# Mutating an antibody Fv against dTDP-4-dehydrorhamnose 3,5-epimerase

Target sequence: MSKLVPKIISGGNYTDKRGQLEFYNEFNMSPIKRVYFTTHFDTNVTRAWQGHSIESRWFNCVKGSFIVKLVEIDDWENPSDNLKVYEYELSANKQEILYIPNGFANGFKALENNAKLMIMSNYGFNEIENDQIRFDQNNWAKWDKN

Starting heavy-chain and light-chain variable domains: VH: QVQLQESGPGLVKPSETLSLTCTVSGFKVSFFNWHWVRQAPGKGLEWLGVIDPEGRTKYNTPFTSRLTISVDTSKNQFSLKLSSVTAADTAVYYCARLLVMYFDHWGQGTLVTVSS VL: EIVLTQSPDFQSVTPKEKVTITCRASQSVEQFLHWYQQKPDQSPKLLIKHASTLASGIPSRFSGSGSGTDFTLTINSLEAEDAATYYCQQSLYSKVTFGQGTKLEIK

The two are predicted to dock like this:
């Protein structure tokens, strides 16, 4: 069976005397049913691990920057201790959307104060609440300062 | 493996509060969605509500004014309180874990009778 | 709220026969419909998850099919131990619902 893997959807920008236009023309938005934002006031907050077996997510950093780590869960009841960790740095200075397929757990931490992350999902509000599974943030990766 | 065990009084007087506790072993209560389901004698399964890893709750509509689900992470337990009970609340009460949209583990169930 | 309606409510069956139980959802639950077996004085036991995947330890005579609103549980070559009540369940939306149950008895 072919597996989906995390990937970056690249956008672009155009700058002139009036300002800057940032765009994501290659982003297929038809699956998107929900958009929300989270702000981390400082760099001490870690949100890990948030698992979704059915739901897919798309992350875009709109202010500051975040480190995002992903693992593919092999067994939701008893996951392996040594799963591969995918790592991404998302920044408001880059037009990048991180696609997170279903079957992954994610974690993220701000690299700057007051960083803001836009989160999109292929399920609407109240549609997939039962697809949230947590794991101990100390699994698989360290979250200490780099 | 995850194991669930309900405990609490088997007899409750009308108008009083039914209180049950589910003790979880094998995993931390703070990592999963925990549910209460009941079954009146000879009837089908009725979902009561859920508590998620962040302590947020959702209750089935008929119970929103009477039901409280809570979690005690230090004891690895979650609990049910149902106020103002009547004979209609007589049932076997199950605690259960939801994993990827289905219930993979159930407690053995405990009968609670509401009677004078 | 998603209402799950099972059919039949009750069926008296002969061993070795094929048994079919249906579950209809009032709106689409995609593939996220699950089946449970409950014997008297026991907790429900998961049979089928996600419409068609057998749970661990479930005999191959059980199978499930369907998607969207119409789902079927099939028992090929019924055995006496399969006398039980069967429930479908969904939790795609925040409110969990069960079908009303189908009781199978041996003739």
């Amino acid at each position: 069976m072919s597996k989906l893997v995390p990937k970056i959807i690249s956008g672009g920008n155009y700058t002139d005397k009036r300002g800057q236009l940032e765009f994501y023309n290659e982003f297929n938005m038809s699956p998107i049913k929900r958009v929300y934002f989270t702000t981390h006031f400082d760099t001490n907050v870690t949100r890990a691990w948030q698992g979704h077996s059915i739901e897919s997510r798309w992350f875009n950093c709109v202010k500051g920057s975040f480190i995002v780590k992903l693992v593919e869960i092999d067994d939701w009841e008893n996951p392996s201790d040594n799963l591969k960790v995918y790592e991404y740095e998302l920044s408001a200075n880059k037009q990048e959307i991180l696609y997170i397929p279903n079957g992954f757990a994610n974690g993220f931490k701000a690299l700057e104060n007051n960083a803001k992350l836009m989160i999109m999902s292929n399920y609407g509000f109240n549609e997939i609440e039962n697809d949230q599974i947590r794991f101990d943030q100390n699994n698989w990766a360290k979250w200490d300062k780099n | 493996q995850v194991q669930l065990q309900e405990s609490g009084p088997g007899l409750v007087k009308p108008s009083e509060t039914l209180s049950l506790t589910c003790t979880v072993s094998g995993f931390k209560v703070s990592f999963f969605n925990w549910h209460w389901v009941r079954q009146a004698p000879g009837k089908g399964l009725e979902w009561l509500g859920v508590i998620d890893p962040e302590g947020r709750t959702k209750y089935n509509t008929p119970f929103t004014s009477r039901l409280t689900i809570s979690v005690d992470t230090s004891k690895n337990q979650f609990s049910l309180k149902l106020s103002s009970v009547t004979a209609a609340d007589t049932a076997v009460y199950y605690c259960a874990r939801l994993l990827v949209m289905y219930f993979d583990h159930w407690g053995q169930g405990t009968l609670v009778t509401v009677s004078s | 709220e998603i209402v799950l309606t099972q059919s039949p409510d009750f069926q008296s069956v002969t061993p070795k026969e094929k048994v079919t139980i249906t579950c209809r959802a009032s709106q689409s639950v995609e593939q996220f419909l699950h089946w449970y077996q409950q014997k008297p004085d026991q907790s429900p036991k998961l049979l089928i998850k996600h419409a068609s995947t057998l749970a661990s330890g479930i005999p191959s005579r059980f199978s499930g099919s369907g998607s969207g609103t119409d789902f079927t549980l099939t028992i090929n070559s019924l055995e006496a131990e399969d006398a039980a009540t069967y429930y479908c369940q969904q939790s795609l939306y925040s409110k969990v619902t069960f079908g009303q149950g189908t009781k199978l008895e041996i003739k």

The target is a bacterial dTDP-4-dehydrorhamnose 3,5-epimerase. Its site is mostly loop: Ser53 and Ile54, Trp76 to Asn78, Tyr123, and Phe125 to Gln132, which leads into a strand from Ile133 to Phe135, followed by Asp136. Numbering is sequential along each chain and follows no antibody scheme.

Every structure and binding effect described here is a computational prediction rather than a measurement. Each mutant is made from, and compared with, the best design so far, called the current lead.

## 1. Heavy-chain Pro53Tyr

Pro53Tyr in CDR-H2 has a neutral predicted influence on binding. Proline rests against target Arg134; tyrosine keeps that contact and also packs against and hydrogen-bonds to target Gln132. The added contacts bring no evident benefit, so the starting design remains the current lead.

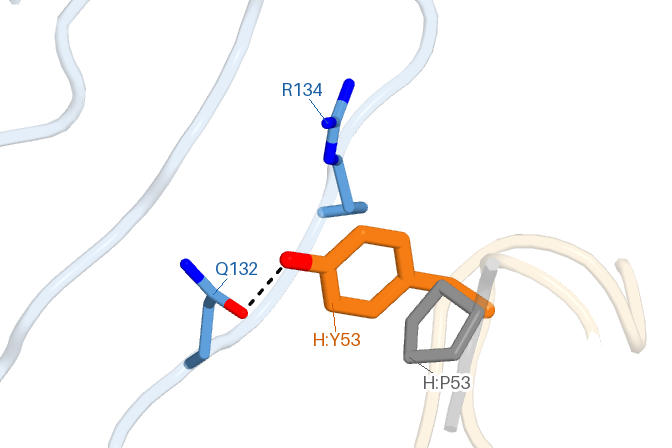
Heavy-chain Pro53Tyr, with the old side chain in gray, the new in orange, and target Gln132 and Arg134 in blue. Here and below, any dashes link polar atoms that lie close in one sampled model; the discussion ignores those that don't recur across predictions.

## 2. Heavy-chain Leu98Ile

The Leu98Ile mutant is a keeper, predicted to bind better, and becomes the current lead. Both isomers pack against target Asn130, but their CDR-H3 neighbours gain contacts: Val100 reaches target Ile54, while Met101 meets target Ile128 and forms a backbone hydrogen bond with Asn130. Isoleucine branches closer to the backbone, which may settle the loop into a better fit.

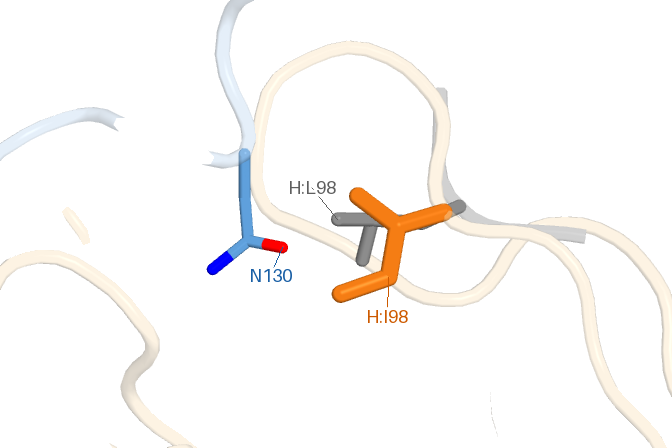
Heavy-chain Leu98Ile beside target Asn130.

## 3. Heavy-chain Phe31His

For Phe31His in CDR-H1, computed binding strength holds steady, and the mutation is set aside. Phenylalanine lies along target Arg134, Phe135 and Asp136, with its backbone bonded to that of Arg134. Histidine preserves this arrangement and adds hydrogen bonds to Asp136 and the Arg134 backbone. These may only repay the cost of taking polar groups out of water.

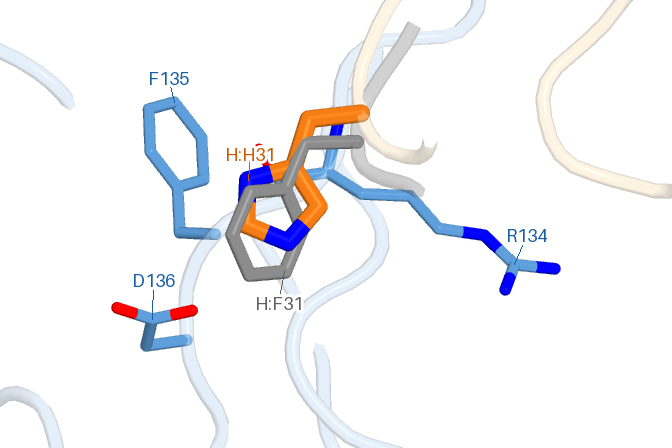
Heavy-chain Phe31His with target Arg134, Phe135 and Asp136.

## 4. Light-chain His50Met+Tyr93Asn

The His50Met+Tyr93Asn form is predicted to grip the target less tightly and is dropped. In CDR-L2, methionine packs against target Ile54, which histidine only grazed. In CDR-L3, asparagine gives up tyrosine's packing against target Glu127 and merely brushes the loop. Light-chain packing against target Tyr123 also goes, as does the backbone bond from heavy-chain Met101 to target Asn130. Neither mutation can be blamed individually.

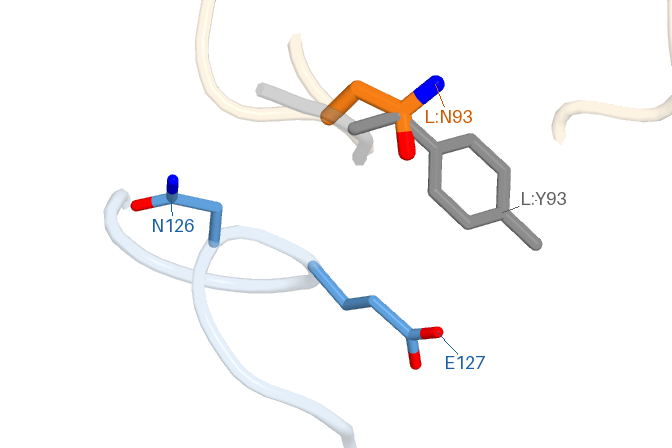
Light-chain Tyr93Asn near target Asn126 and Glu127.

## 5. Heavy-chain Phe31His+Lys58Arg

For Phe31His+Lys58Arg, the prediction is improved binding over the current lead, and both mutations carry forward. His31 again adds a hydrogen bond to target Asp136. In CDR-H2, arginine keeps lysine's salt bridge with target Glu129 but lacks its hydrogen bond to Asn126 in this model. Heavy-chain Asn33 gains a hydrogen bond to target Asn130.

Because Phe31His alone is neutral on the same background, the gain points to Arg58, by itself or together with His31. Its broader charged group may suit Glu129 better.

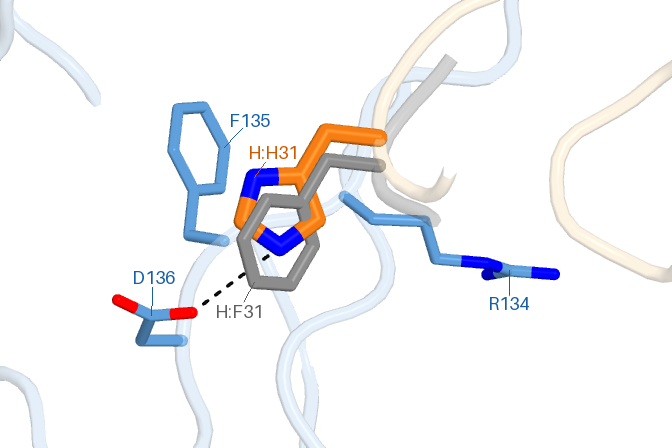
Heavy-chain Phe31His alongside target Arg134, Phe135 and Asp136.

## 6. Light-chain Leu92Phe

With Leu92Phe in CDR-L3, modelled binding appears enhanced, making this mutant the current lead. Leucine touches target Tyr123 and pairs its backbone with that of Ile128. Phenylalanine retains both interactions and extends the packing to target Glu127 and Ile128. The larger ring plausibly covers enough surface to outweigh losses elsewhere, including the backbone hydrogen bond from light-chain Ser91 to target Asn130.

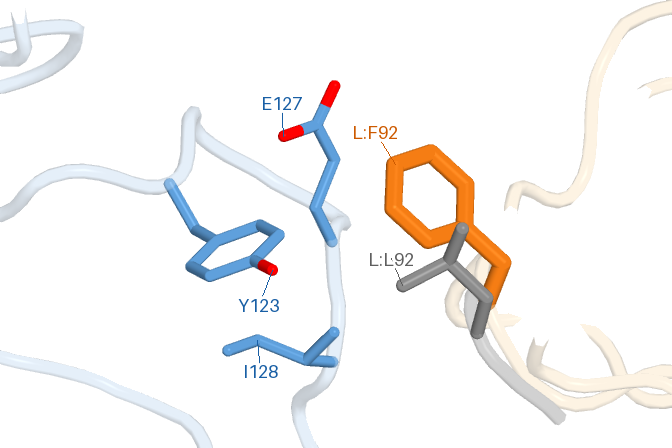
Light-chain Leu92Phe with target Tyr123, Glu127 and Ile128.

## 7. Heavy-chain Ser30Ala

Ser30Ala in CDR-H1 neither favors nor disfavors predicted binding, and is not kept. Either residue makes only glancing contact with target Arg134, so the serine hydroxyl probably contributes little.

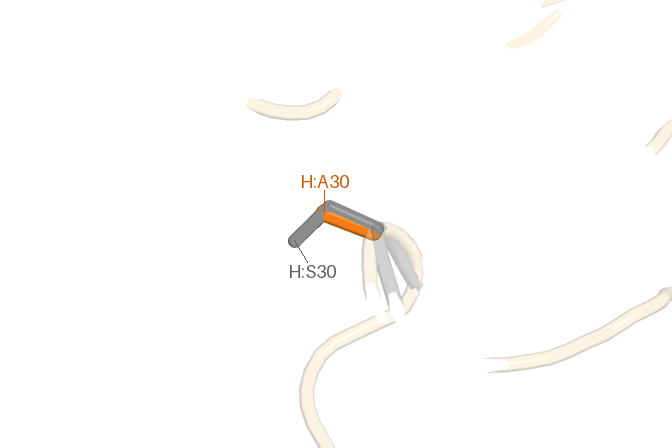
Heavy-chain Ser30Ala, with no target residue close enough to draw.

## 8. Heavy-chain His35Gly

The His35Gly mutant is one to drop, as it is expected to bind worse. This CDR-H1 histidine hydrogen-bonds to target Asn130, whereas glycine has no side chain and makes no lasting contact. Heavy-chain Asn33 and Arg58 shift their hydrogen bonds toward Asn130, apparently without making up the loss.

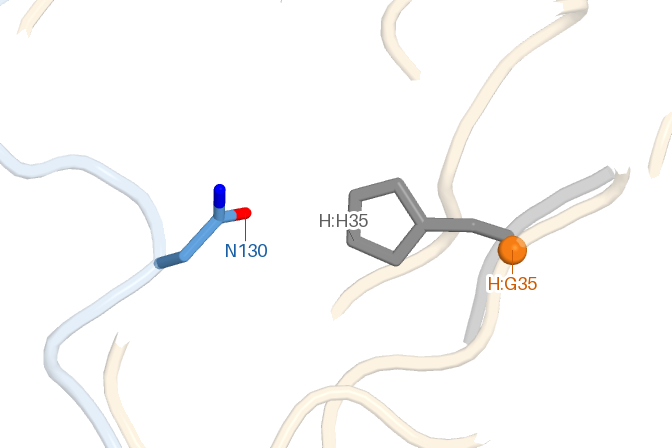
Heavy-chain His35Gly and target Asn130.

## 9. Heavy-chain Phe32Leu+Asp52Tyr

For Phe32Leu+Asp52Tyr, predicted binding strength persists at about the same level, so the current lead stands. Leucine takes over phenylalanine's contact with target Ile133. In CDR-H2, tyrosine trades aspartate's hydrogen bond to target Gln132 for packing and a hydrogen bond at Glu129.

Heavy-chain Arg56 leaves the like-charged target Arg134 for a salt bridge with Glu129, while heavy-chain Asn33 loses its hydrogen bonds. Gains and losses may cancel, though the separate effects of the mutations are unknown.

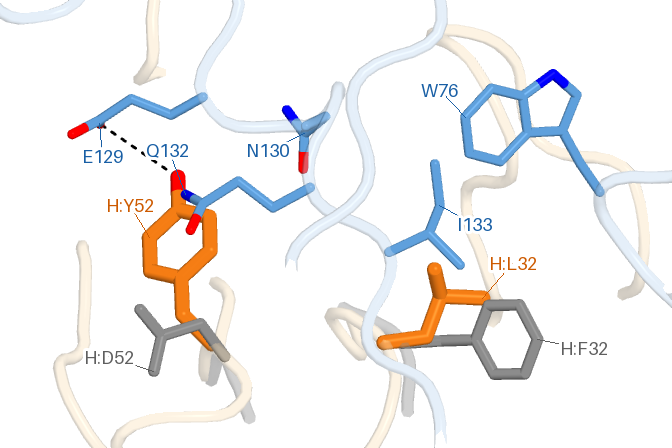
Heavy-chain Phe32Leu+Asp52Tyr with target Trp76, Glu129, Asn130, Gln132 and Ile133.

## 10. Light-chain Ser91Gly+Tyr93Pro

The Ser91Gly+Tyr93Pro form is computed to hold the target far less tightly and is discarded. The original CDR-L3 residues scarcely reach the target in the current lead. Gly91 adds a backbone hydrogen bond to target Asn130, and Pro93 contacts target Glu127 and the Ile128 backbone.

The heavy chain, however, loses contacts from Phe27, His31 and Asn33 to target Glu77, Asp136 and Asn130, respectively. Glycine loosens a backbone and proline constrains it, so together they may reshape the loop and disturb how the whole Fv sits.

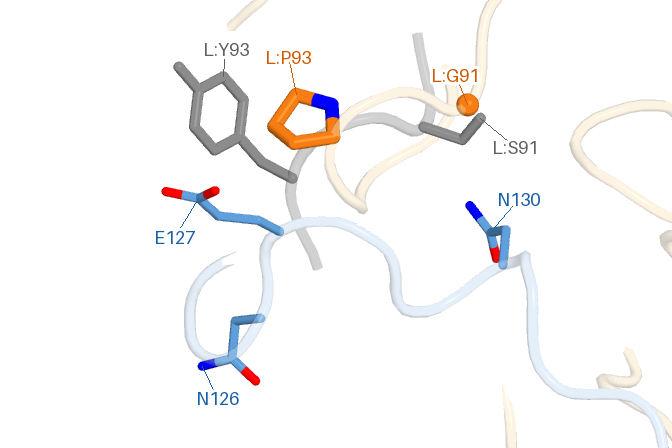
Light-chain Ser91Gly+Tyr93Pro near target Asn126, Glu127 and Asn130.

## 11. Heavy-chain Ile98Leu

For the reversion Ile98Leu, the computed call is weakened binding, so isoleucine stays. Leucine still packs against target Asn130, but the surrounding hydrogen bonds rearrange, and heavy-chain His35 loses its bond to that residue. As in mutant 2, side-chain shape seems to act through the neighbours.

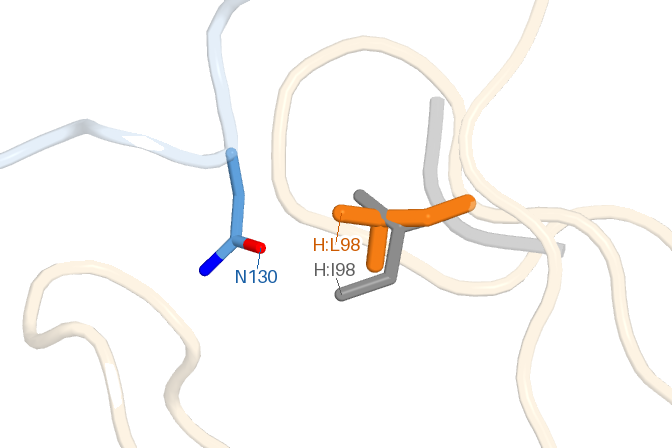
Heavy-chain Ile98Leu beside target Asn130.

## 12. Light-chain Ser94Arg

In the presence of Ser94Arg, predicted binding appears diminished, and serine is retained. This CDR-L3 serine sits against target Asn126 and Glu129, with a backbone bond to Asn126. Arginine keeps those contacts, reaches target Phe125 and forms a salt bridge with Glu129, so its own contacts do not explain the result. Heavy-chain Arg58 loses its hydrogen bond to Asn126, hinting that the arginines compete for the same patch.

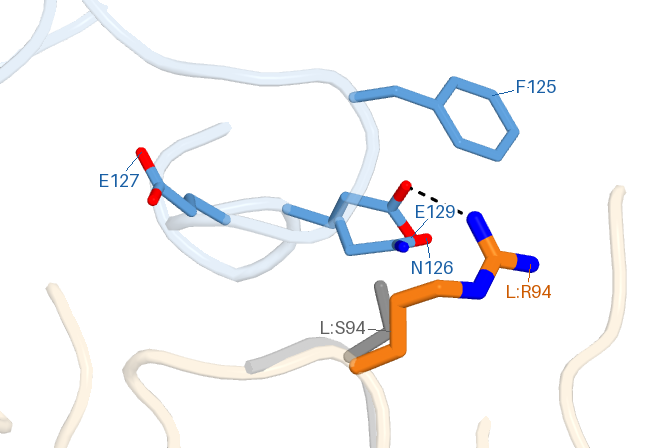
Light-chain Ser94Arg with target Phe125, Asn126, Glu127 and Glu129.

## 13. Heavy-chain Asn33Tyr

Asn33Tyr in CDR-H1 strongly disfavors predicted binding and is rejected. Asparagine hydrogen-bonds to target Asn130 and the Glu129 backbone. Tyrosine keeps only the latter bond, while pressing against target Glu129, Asn130 and Gln132. Heavy-chain His31, His35 and Asp52 all lose hydrogen bonds to the target, suggesting that the ring crowds a closely fitted polar network.

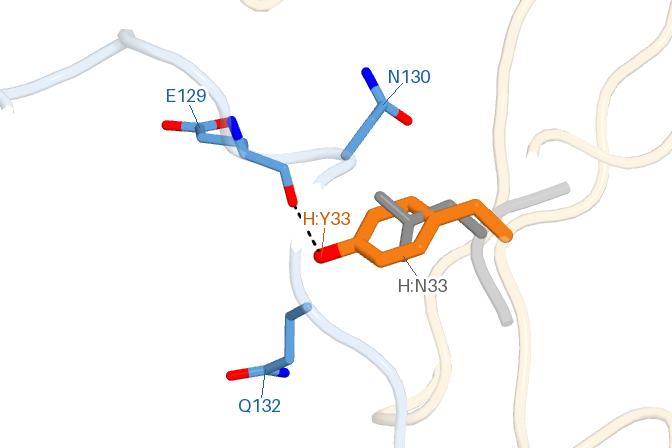
Heavy-chain Asn33Tyr with target Glu129, Asn130 and Gln132.

## 14. Heavy-chain Met101Leu

The Met101Leu form is modelled to grip about as tightly, leaving the current lead unchanged. In CDR-H3, methionine lies against target Ile128, Asn130 and Asp131. Leucine exchanges the Asp131 contact for target Ile54 and loses the backbone bond to Asn130. The new hydrophobic contact may offset these losses.

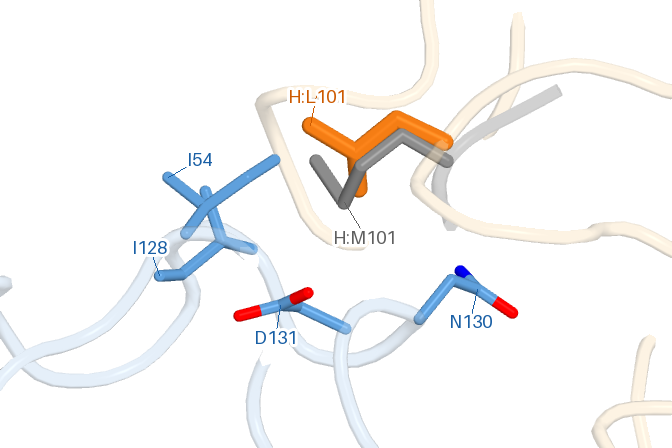
Heavy-chain Met101Leu among target Ile54, Ile128, Asn130 and Asp131.

## The best design

The best design is mutant 6, which carries heavy-chain Phe31His+Lys58Arg+Leu98Ile and light-chain Leu92Phe. It is predicted to bind far better than the start, and its interface is modelled with confidence.

Final sequences: VH: QVQLQESGPGLVKPSETLSLTCTVSGFKVSHFNWHWVRQAPGKGLEWLGVIDPEGRTRYNTPFTSRLTISVDTSKNQFSLKLSSVTAADTAVYYCARILVMYFDHWGQGTLVTVSS VL: EIVLTQSPDFQSVTPKEKVTITCRASQSVEQFLHWYQQKPDQSPKLLIKHASTLASGIPSRFSGSGSGTDFTLTINSLEAEDAATYYCQQSFYSKVTFGQGTKLEIK

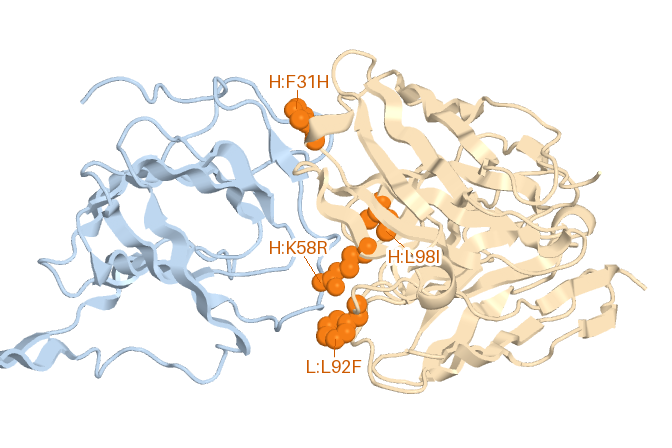
The final complex, with the target pale blue, the binder pale orange, and side chains that differ from the start as orange spheres.

## What this target wants from a binder

The predictions favor a close polar fit around target Asn130, supplied by heavy-chain Asn33 and His35, with isoleucine preferred over leucine at heavy-chain 98. Every mutant that loses the His35 hydrogen bond is predicted to bind worse. Along the same target loop, they favor an aromatic ring at light-chain 92 against Tyr123, Glu127 and Ile128, and arginine at heavy-chain 58 facing Glu129, although that arginine is tested only alongside heavy-chain His31.

Other heavy-chain positions look more forgiving: serine or alanine at 30, phenylalanine or histidine at 31, proline or tyrosine at 53, and methionine or leucine at 101.

The predictions argue against a bulky ring at heavy-chain 33, removing the side chain at heavy-chain 35, and arginine at light-chain 94. They also disfavor the light-chain pairs His50Met+Tyr93Asn and, especially, Ser91Gly+Tyr93Pro. A new contact is therefore best judged together with its effect on the hydrogen bonds already surrounding target Glu129 and Asn130.